Interviewer: The site on this monooxygenase from Alphaproteobacteria mixes nonpolar helical surface with charged side chains. How does a binder cover the first without stranding the second away from water?

The target sequence is MCHARCSRRCRAGEGEPTMSQTVVTVTYRLRVPVEAFRARARAVAERIAETPGLAWKIWGLEPETGEGTSLYLFRDAGSAAAFASGPVLAALRDGPAERVEIRLAPVEAGLSAVTRAASALA

The starting minibinder, 69 residues long, is EIIIKGVTFEELKELVKEKLREEGLDEYEEDADELMEKMREEMKHKKLENLSVDQIVEQFILATLMYAQ

In silico complex, binder last:
């Protein structure tokens, strides 16, 4: 809700439509063997692909230590927030992983484009 | 009593288990029960208003498979 003294600026919708694309990063350490996690990961990944608002996910997993780093791109902040606070990441924490850390940040599209990420954000 | 999108948490658990059976994932019904009981209090504060009941059920199925690893 805009303050009265910024009424012109608070006229939402002026200018080009933008998506609030949001990155979610998740880091964790597996408490199960990496190979056991990998054995079911394809079925999990197929369902993750259907996550509302998800554009893509990159799976990072260190095979020796079981340290995981996952990067999700969501088309909007609402979808990202719903996923980040939803049951899937809670299940990761309560099940195969420990030290689960979750961070959300809006995409800096201009800077990302400079480092050749424009097609990944399209 | 917890109400999510007009459905009680107990009704949601039954929908999740029913969907698991429909998809041939019967072996995960106990995991779903266990997981959802662990999450009951936490779900009071979740921001799920942007999802349909069907989408929430799908998220719990995914969560169950994640949990069972």
């Amino acid at each position: 809700m805009c303050h009265a003294r910024c009424s012109r600026r608070c006229r939402a919708g002026e200018g080009e439509p933008t998506m609030s694309q949001t990155v979610v990063t998740v880091t964790y350490r597996l408490r199960v063997p990496v190979e056991a996690f990998r054995a079911r990961a394809r079925a999990v990944a197929e369902r993750i692909a259907e996550t509302p608002g998800l554009a893509w996910k990159i799976w990072g997993l260190e095979p020796e230590t079981g340290e995981g780093t996952s990067l999700y791109l969501f088309r909007d902040a609402g979808s990202a927030a719903a996923f980040a606070s939803g049951p899937v990441l809670a299940a990761l924490r309560d099940g195969p992983a420990e030290r689960v850390e979750i961070r959300l940040a809006p995409v800096e599209a201009g800077l990302s484009a400079v480092t050749r990420a424009a097609s990944a954000l399209a | 009593e917890i109400i999510i999108k007009g459905v009680t948490f107990e009704e949601l658990k039954e929908l999740v288990k029913e969907k698991l059976r429909e998809e041939g994932l019967d072996e995960y019904e106990e995991d779903a029960d266990e997981l959802m009981e662990k999450m009951r209090e936490e779900m009071k504060h979740k921001k799920l208003e942007n999802l349909s009941v069907d989408q929430i059920v799908e998220q719990f199925i995914l969560a169950t498979l994640m949990y069972a690893q």

Designer: We can compare binder variants, each against the template, meaning the best design so far. All structures and binding effects here are predicted rather than measured.

Interviewer: What does I61L do, in the binder's third helix?

Designer: Predicted affinity is essentially unchanged, so the template stays. Either isomer rests against the target's Arg47.

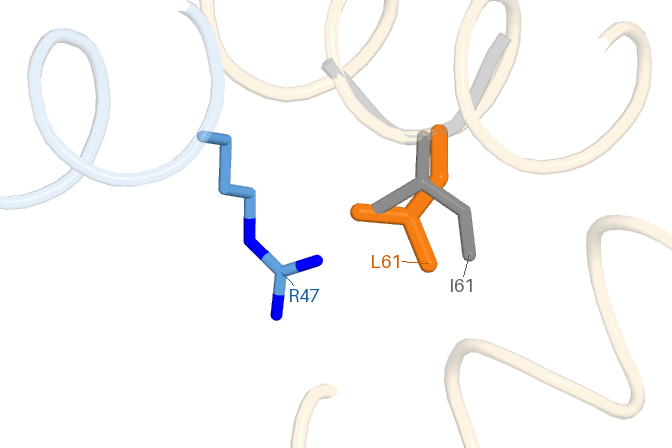
I61L beside target Arg47, with the old side chain gray, the new one orange and the target blue. Here and below, any dashes link polar atoms that lie close in one sampled model; only those that persist from model to model count as bonds in the text.

Interviewer: And M39E+Q59Y, in the second and third helices?

Designer: The pair is computed to be neutral and is not kept. The pose shifts, and Tyr59 leaves target Pro87 for Ala90, Ala91 and a hydrogen bond to Asp94. Glu39 gives up methionine's nonpolar contacts, and binder Glu42 loses its salt bridge to target Arg93, so gains and losses may cancel.

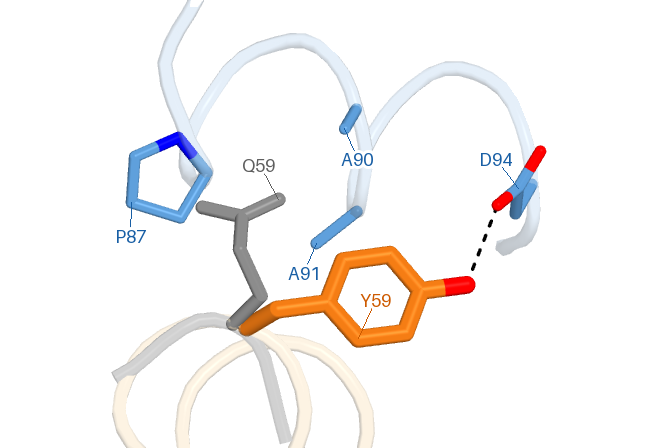
Q59Y near target Pro87, Ala90, Ala91 and Asp94, with the old binder laid onto the new pose.

Interviewer: What about M66I, in the third helix?

Designer: Predicted affinity increases, and this becomes the template. Methionine touches target Ala91 and Leu92; isoleucine adds Val44 and Pro96, suggesting that its branched shape suits this nonpolar patch. Binder Leu65 also gains a backbone hydrogen bond with target Arg40.

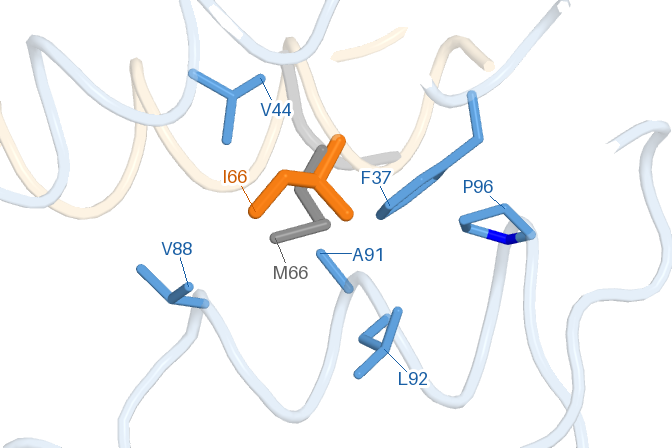
M66I among target Val44, Ala91, Leu92 and Pro96.

Interviewer: How does L62M fare, a turn earlier?

Designer: The modelled interaction gets weaker, so leucine stays. Methionine keeps target Arg47, Ile48 and Val88 but loses Val44, while binder Gln59 and Ala63 come away from target Val88. The cost may lie in that wider loosening.

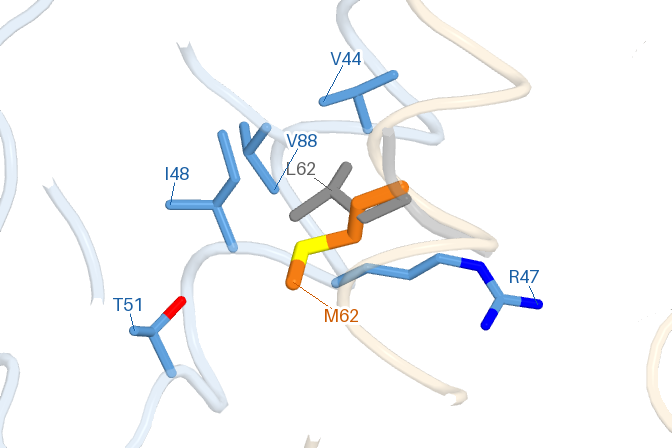
L62M among target Val44, Arg47, Ile48 and Val88.

Interviewer: What comes of M39I+I61V?

Designer: It is computed to be favorable, and both mutations join the template. Ile39 meets target Pro87 and Ala90 as methionine does, and binder position 61 still only grazes target Arg47. Elsewhere, binder Met43 gains target Gly86 and Pro87, and binder Leu48 gains target Ala82. Repacking may explain the gain, but neither mutation can be credited alone.

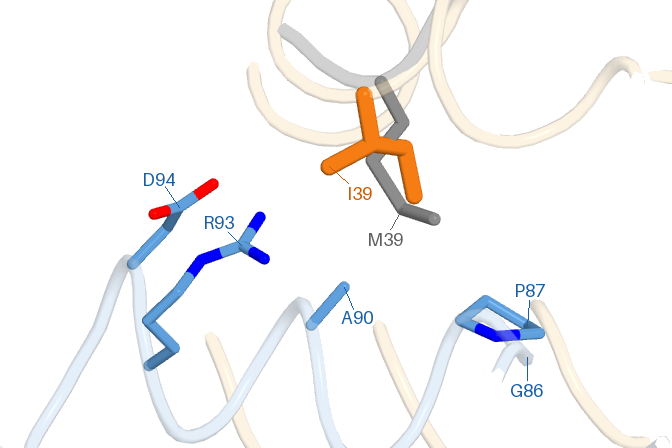
M39I near target Pro87 and Ala90.

Interviewer: And F60V, in the third helix?

Designer: Predicted affinity decreases, and phenylalanine is retained. Valine still touches target Pro87, but binder Met43 loses its target contacts and binder Ile39 loses target Ala90. Perhaps the larger side chain supports its neighbors.

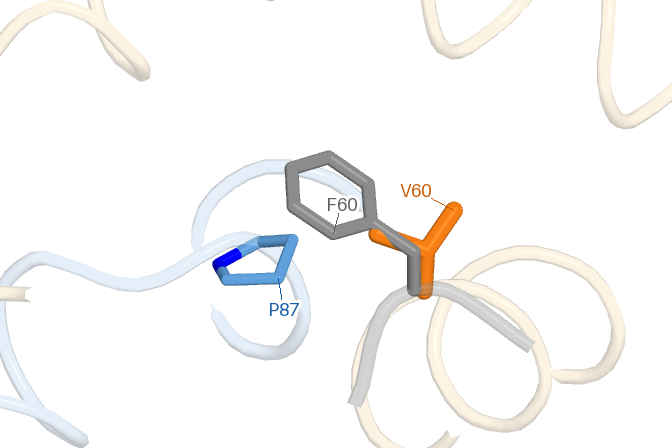
F60V beside target Pro87.

Interviewer: What about L25K+F60H?

Designer: The modelled interaction holds level, as does the template. Histidine keeps the contact with target Pro87. In the binder's second helix, Leu25 only brushes target Arg47 and lysine finds no steady partner, so there may be little to lose.

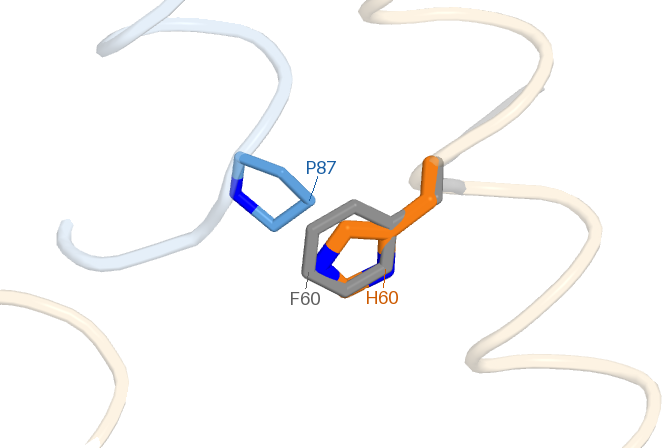
F60H beside target Pro87.

Interviewer: What happens with the reversal I66M?

Designer: Predicted affinity hardly moves, and Ile66 stays. Methionine loses target Val44 and Pro96, and binder Leu65 loses its hydrogen bond. The contacts don't explain why this is now tolerated; isoleucine's advantage may depend on the surrounding sequence.

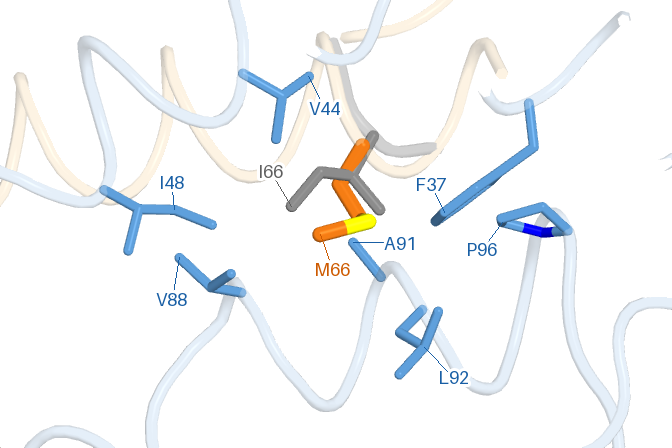
I66M among target Val44, Ala91, Leu92 and Pro96.

Interviewer: And K47M+L48K, in the binder's loop before the third helix?

Designer: That is computed to be neutral and is set aside. Binder position 47 only skims the target either way, and Lys48 touches target Ala82 as leucine does.

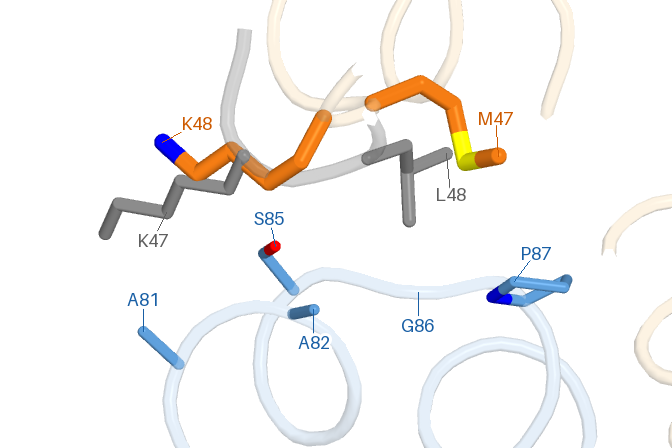
K47M+L48K near target Ala81, Ala82, Ser85 and Pro87.

Interviewer: What does L48M do alone?

Designer: Predicted affinity is about the same, leaving the template as it is. Methionine loses leucine's contact with target Ala82, which suggests that this contact contributes little.

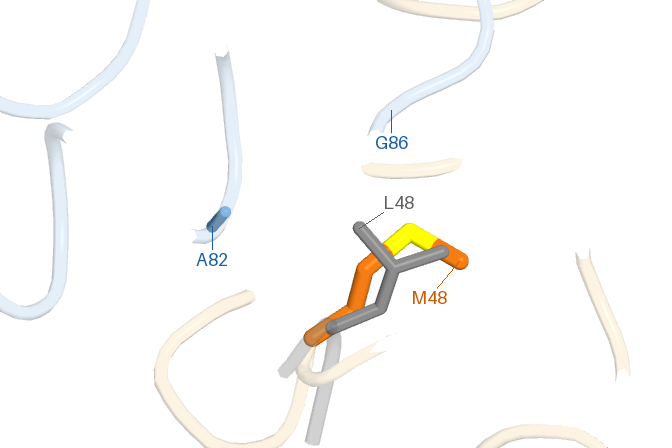
L48M near target Ala82 and Gly86.

Interviewer: How about K47P+Y67F?

Designer: The modelled interaction shows no real change, and neither is kept. Proline removes only glancing loop contacts. In the third helix, Phe67 lies against target Asp94 and Gly95 just as tyrosine does, so the hydroxyl seems dispensable.

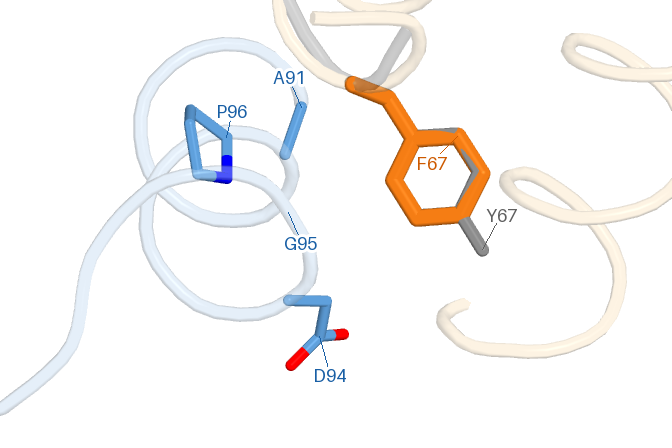
Y67F beside target Asp94 and Gly95.

Interviewer: And F60K+Y67V?

Designer: Predicted affinity decreases sharply, and the template stands. The variant cannot be placed reliably on the target, so its contacts are unknown. Stripping aromatic cover from target Pro87, Asp94 and Gly95 while adding a charge could be responsible, but the two effects cannot be separated.

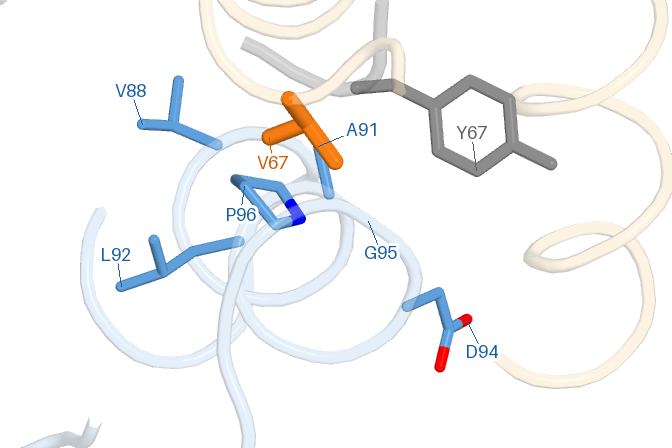
Y67V near target Asp94 and Gly95, with the variant laid onto the template's pose.

Interviewer: What does K46M+L62I give?

Designer: The modelled interaction gets stronger, making this the template. In the loop, Lys46 has no steady partner, whereas Met46 lies across target Ser85, Gly86 and Pro87, apparently taking over from binder Met43. Binder Lys47 adds a backbone hydrogen bond to target Ser85. Ile62 keeps target Arg47, Ile48 and Val88 but loses Val44, so that loss alone may not explain L62M. The loop packing plausibly helps, though no variant isolates it.

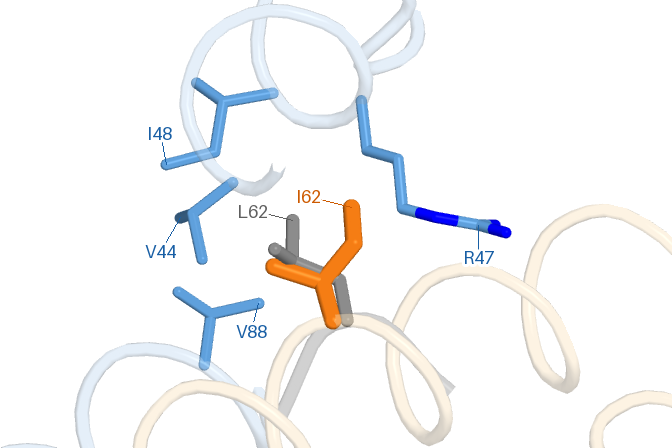
L62I among target Val44, Arg47, Ile48 and Val88.

Interviewer: What about L35F+I66F?

Designer: It is computed to be about even and is not adopted. In the second helix, Phe35 adds target Pro87 and Ala90 to Ala91, while binder Ile39 loses them. Phe66 keeps target Val44 but trades Ala91, Leu92 and Pro96 for Phe37, Ile48, Trp59 and Val88. The rings seem mainly to redistribute the packing.

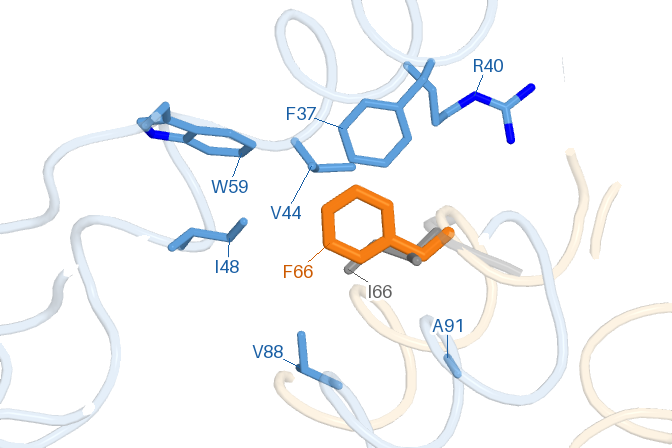
I66F among target Phe37, Val44, Ile48, Trp59 and Val88.

Interviewer: And L51S+A63T?

Designer: This is computed to be strongly unfavorable and is dropped. No trustworthy pose emerges. In the template, loop residue Leu51 covers target Pro52, and third-helix Ala63 sits against target Pro87. Serine may forfeit nonpolar contact, threonine may crowd a close fit, or both.

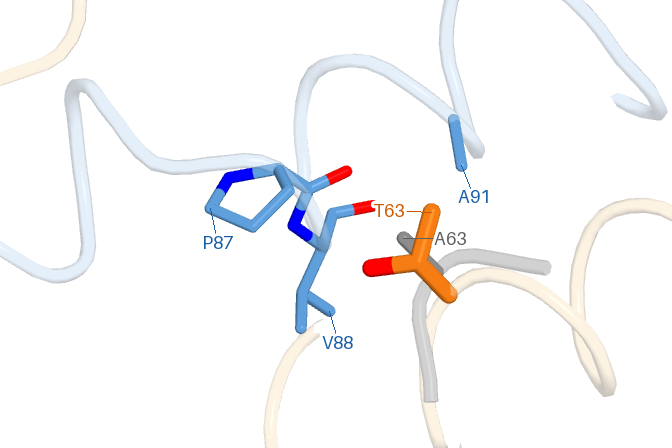
A63T near target Pro87, Val88 and Ala91.

Interviewer: How does F60L+Q69W compare?

Designer: Predicted affinity stays level, so neither carries forward. Leu60 still meets target Pro87. At the binder's tip, Trp69 keeps glutamine's target partners Phe37 and Arg40, adding Ala41, Val44, Pro96 and a hydrogen bond to the Phe37 backbone. Losses elsewhere, including binder Tyr28's hydrogen bond to target Arg40, may offset this.

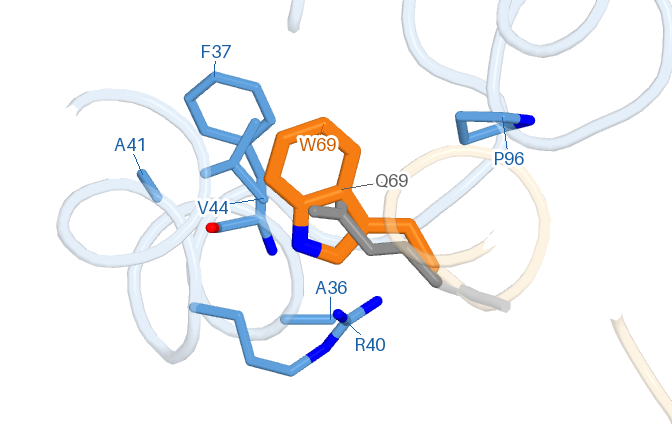
Q69W among target Phe37, Arg40, Ala41, Val44 and Pro96.

Interviewer: And E42Q+A63Y?

Designer: The modelled interaction gets far weaker, and the template is retained. Gln42, in the second helix, loses the salt bridge to target Arg93. Tyr63 extends from target Pro87 to Ala90 and Ala91 and hydrogen-bonds to Asp94, but binder Leu35 and Ile39 lose their hold on that surface. Either the missing charge or displacement by the ring could be the cause.

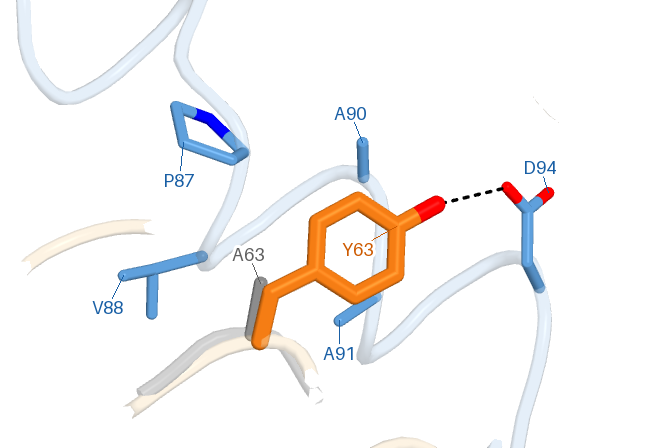
A63Y near target Pro87, Ala90, Ala91 and Asp94.

Interviewer: Which design ranks best overall?

Designer: The one carrying M39I+K46M+I61V+L62I+M66I. Its predicted affinity is far above the start's, and its interface is modelled with confidence.

Its sequence is EIIIKGVTFEELKELVKEKLREEGLDEYEEDADELMEKIREEMKHMKLENLSVDQIVEQFVIATLIYAQ

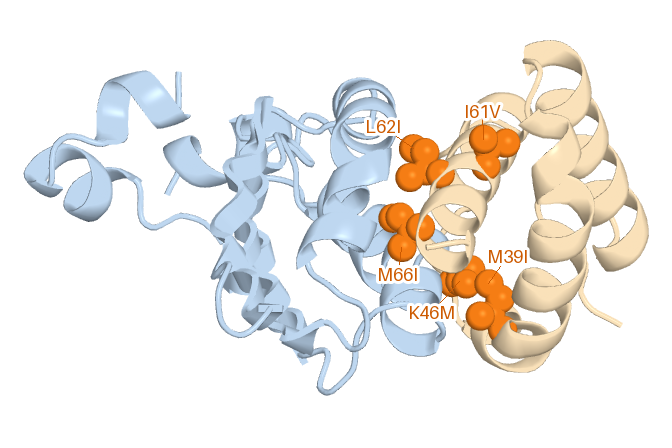
The final complex, with the target pale blue, the binder pale orange and side chains that differ from the start as orange spheres.

Interviewer: So what does this target want from a binder?

Designer: The predictions favor a nonpolar center, with branched side chains at binder positions 62 and 66 against target Val44, Ile48, Val88, Ala91 and Leu92. Around target Pro87, they favor binder Ile39, Met46, a small Ala63 and something larger than valine at 60. At the rim, the best model pairs binder Glu23 and Glu58 with target Arg47, and binder Glu42 with target Arg93. It also keeps binder Leu51 and an aromatic ring at 67, while binder positions 47, 48 and 61 look tolerant.

The predictions argue against L62M and F60V, and strongly against the pairs F60K+Y67V, L51S+A63T and E42Q+A63Y. They give no reason to add a bulky ring whose new contacts come at its neighbors' expense.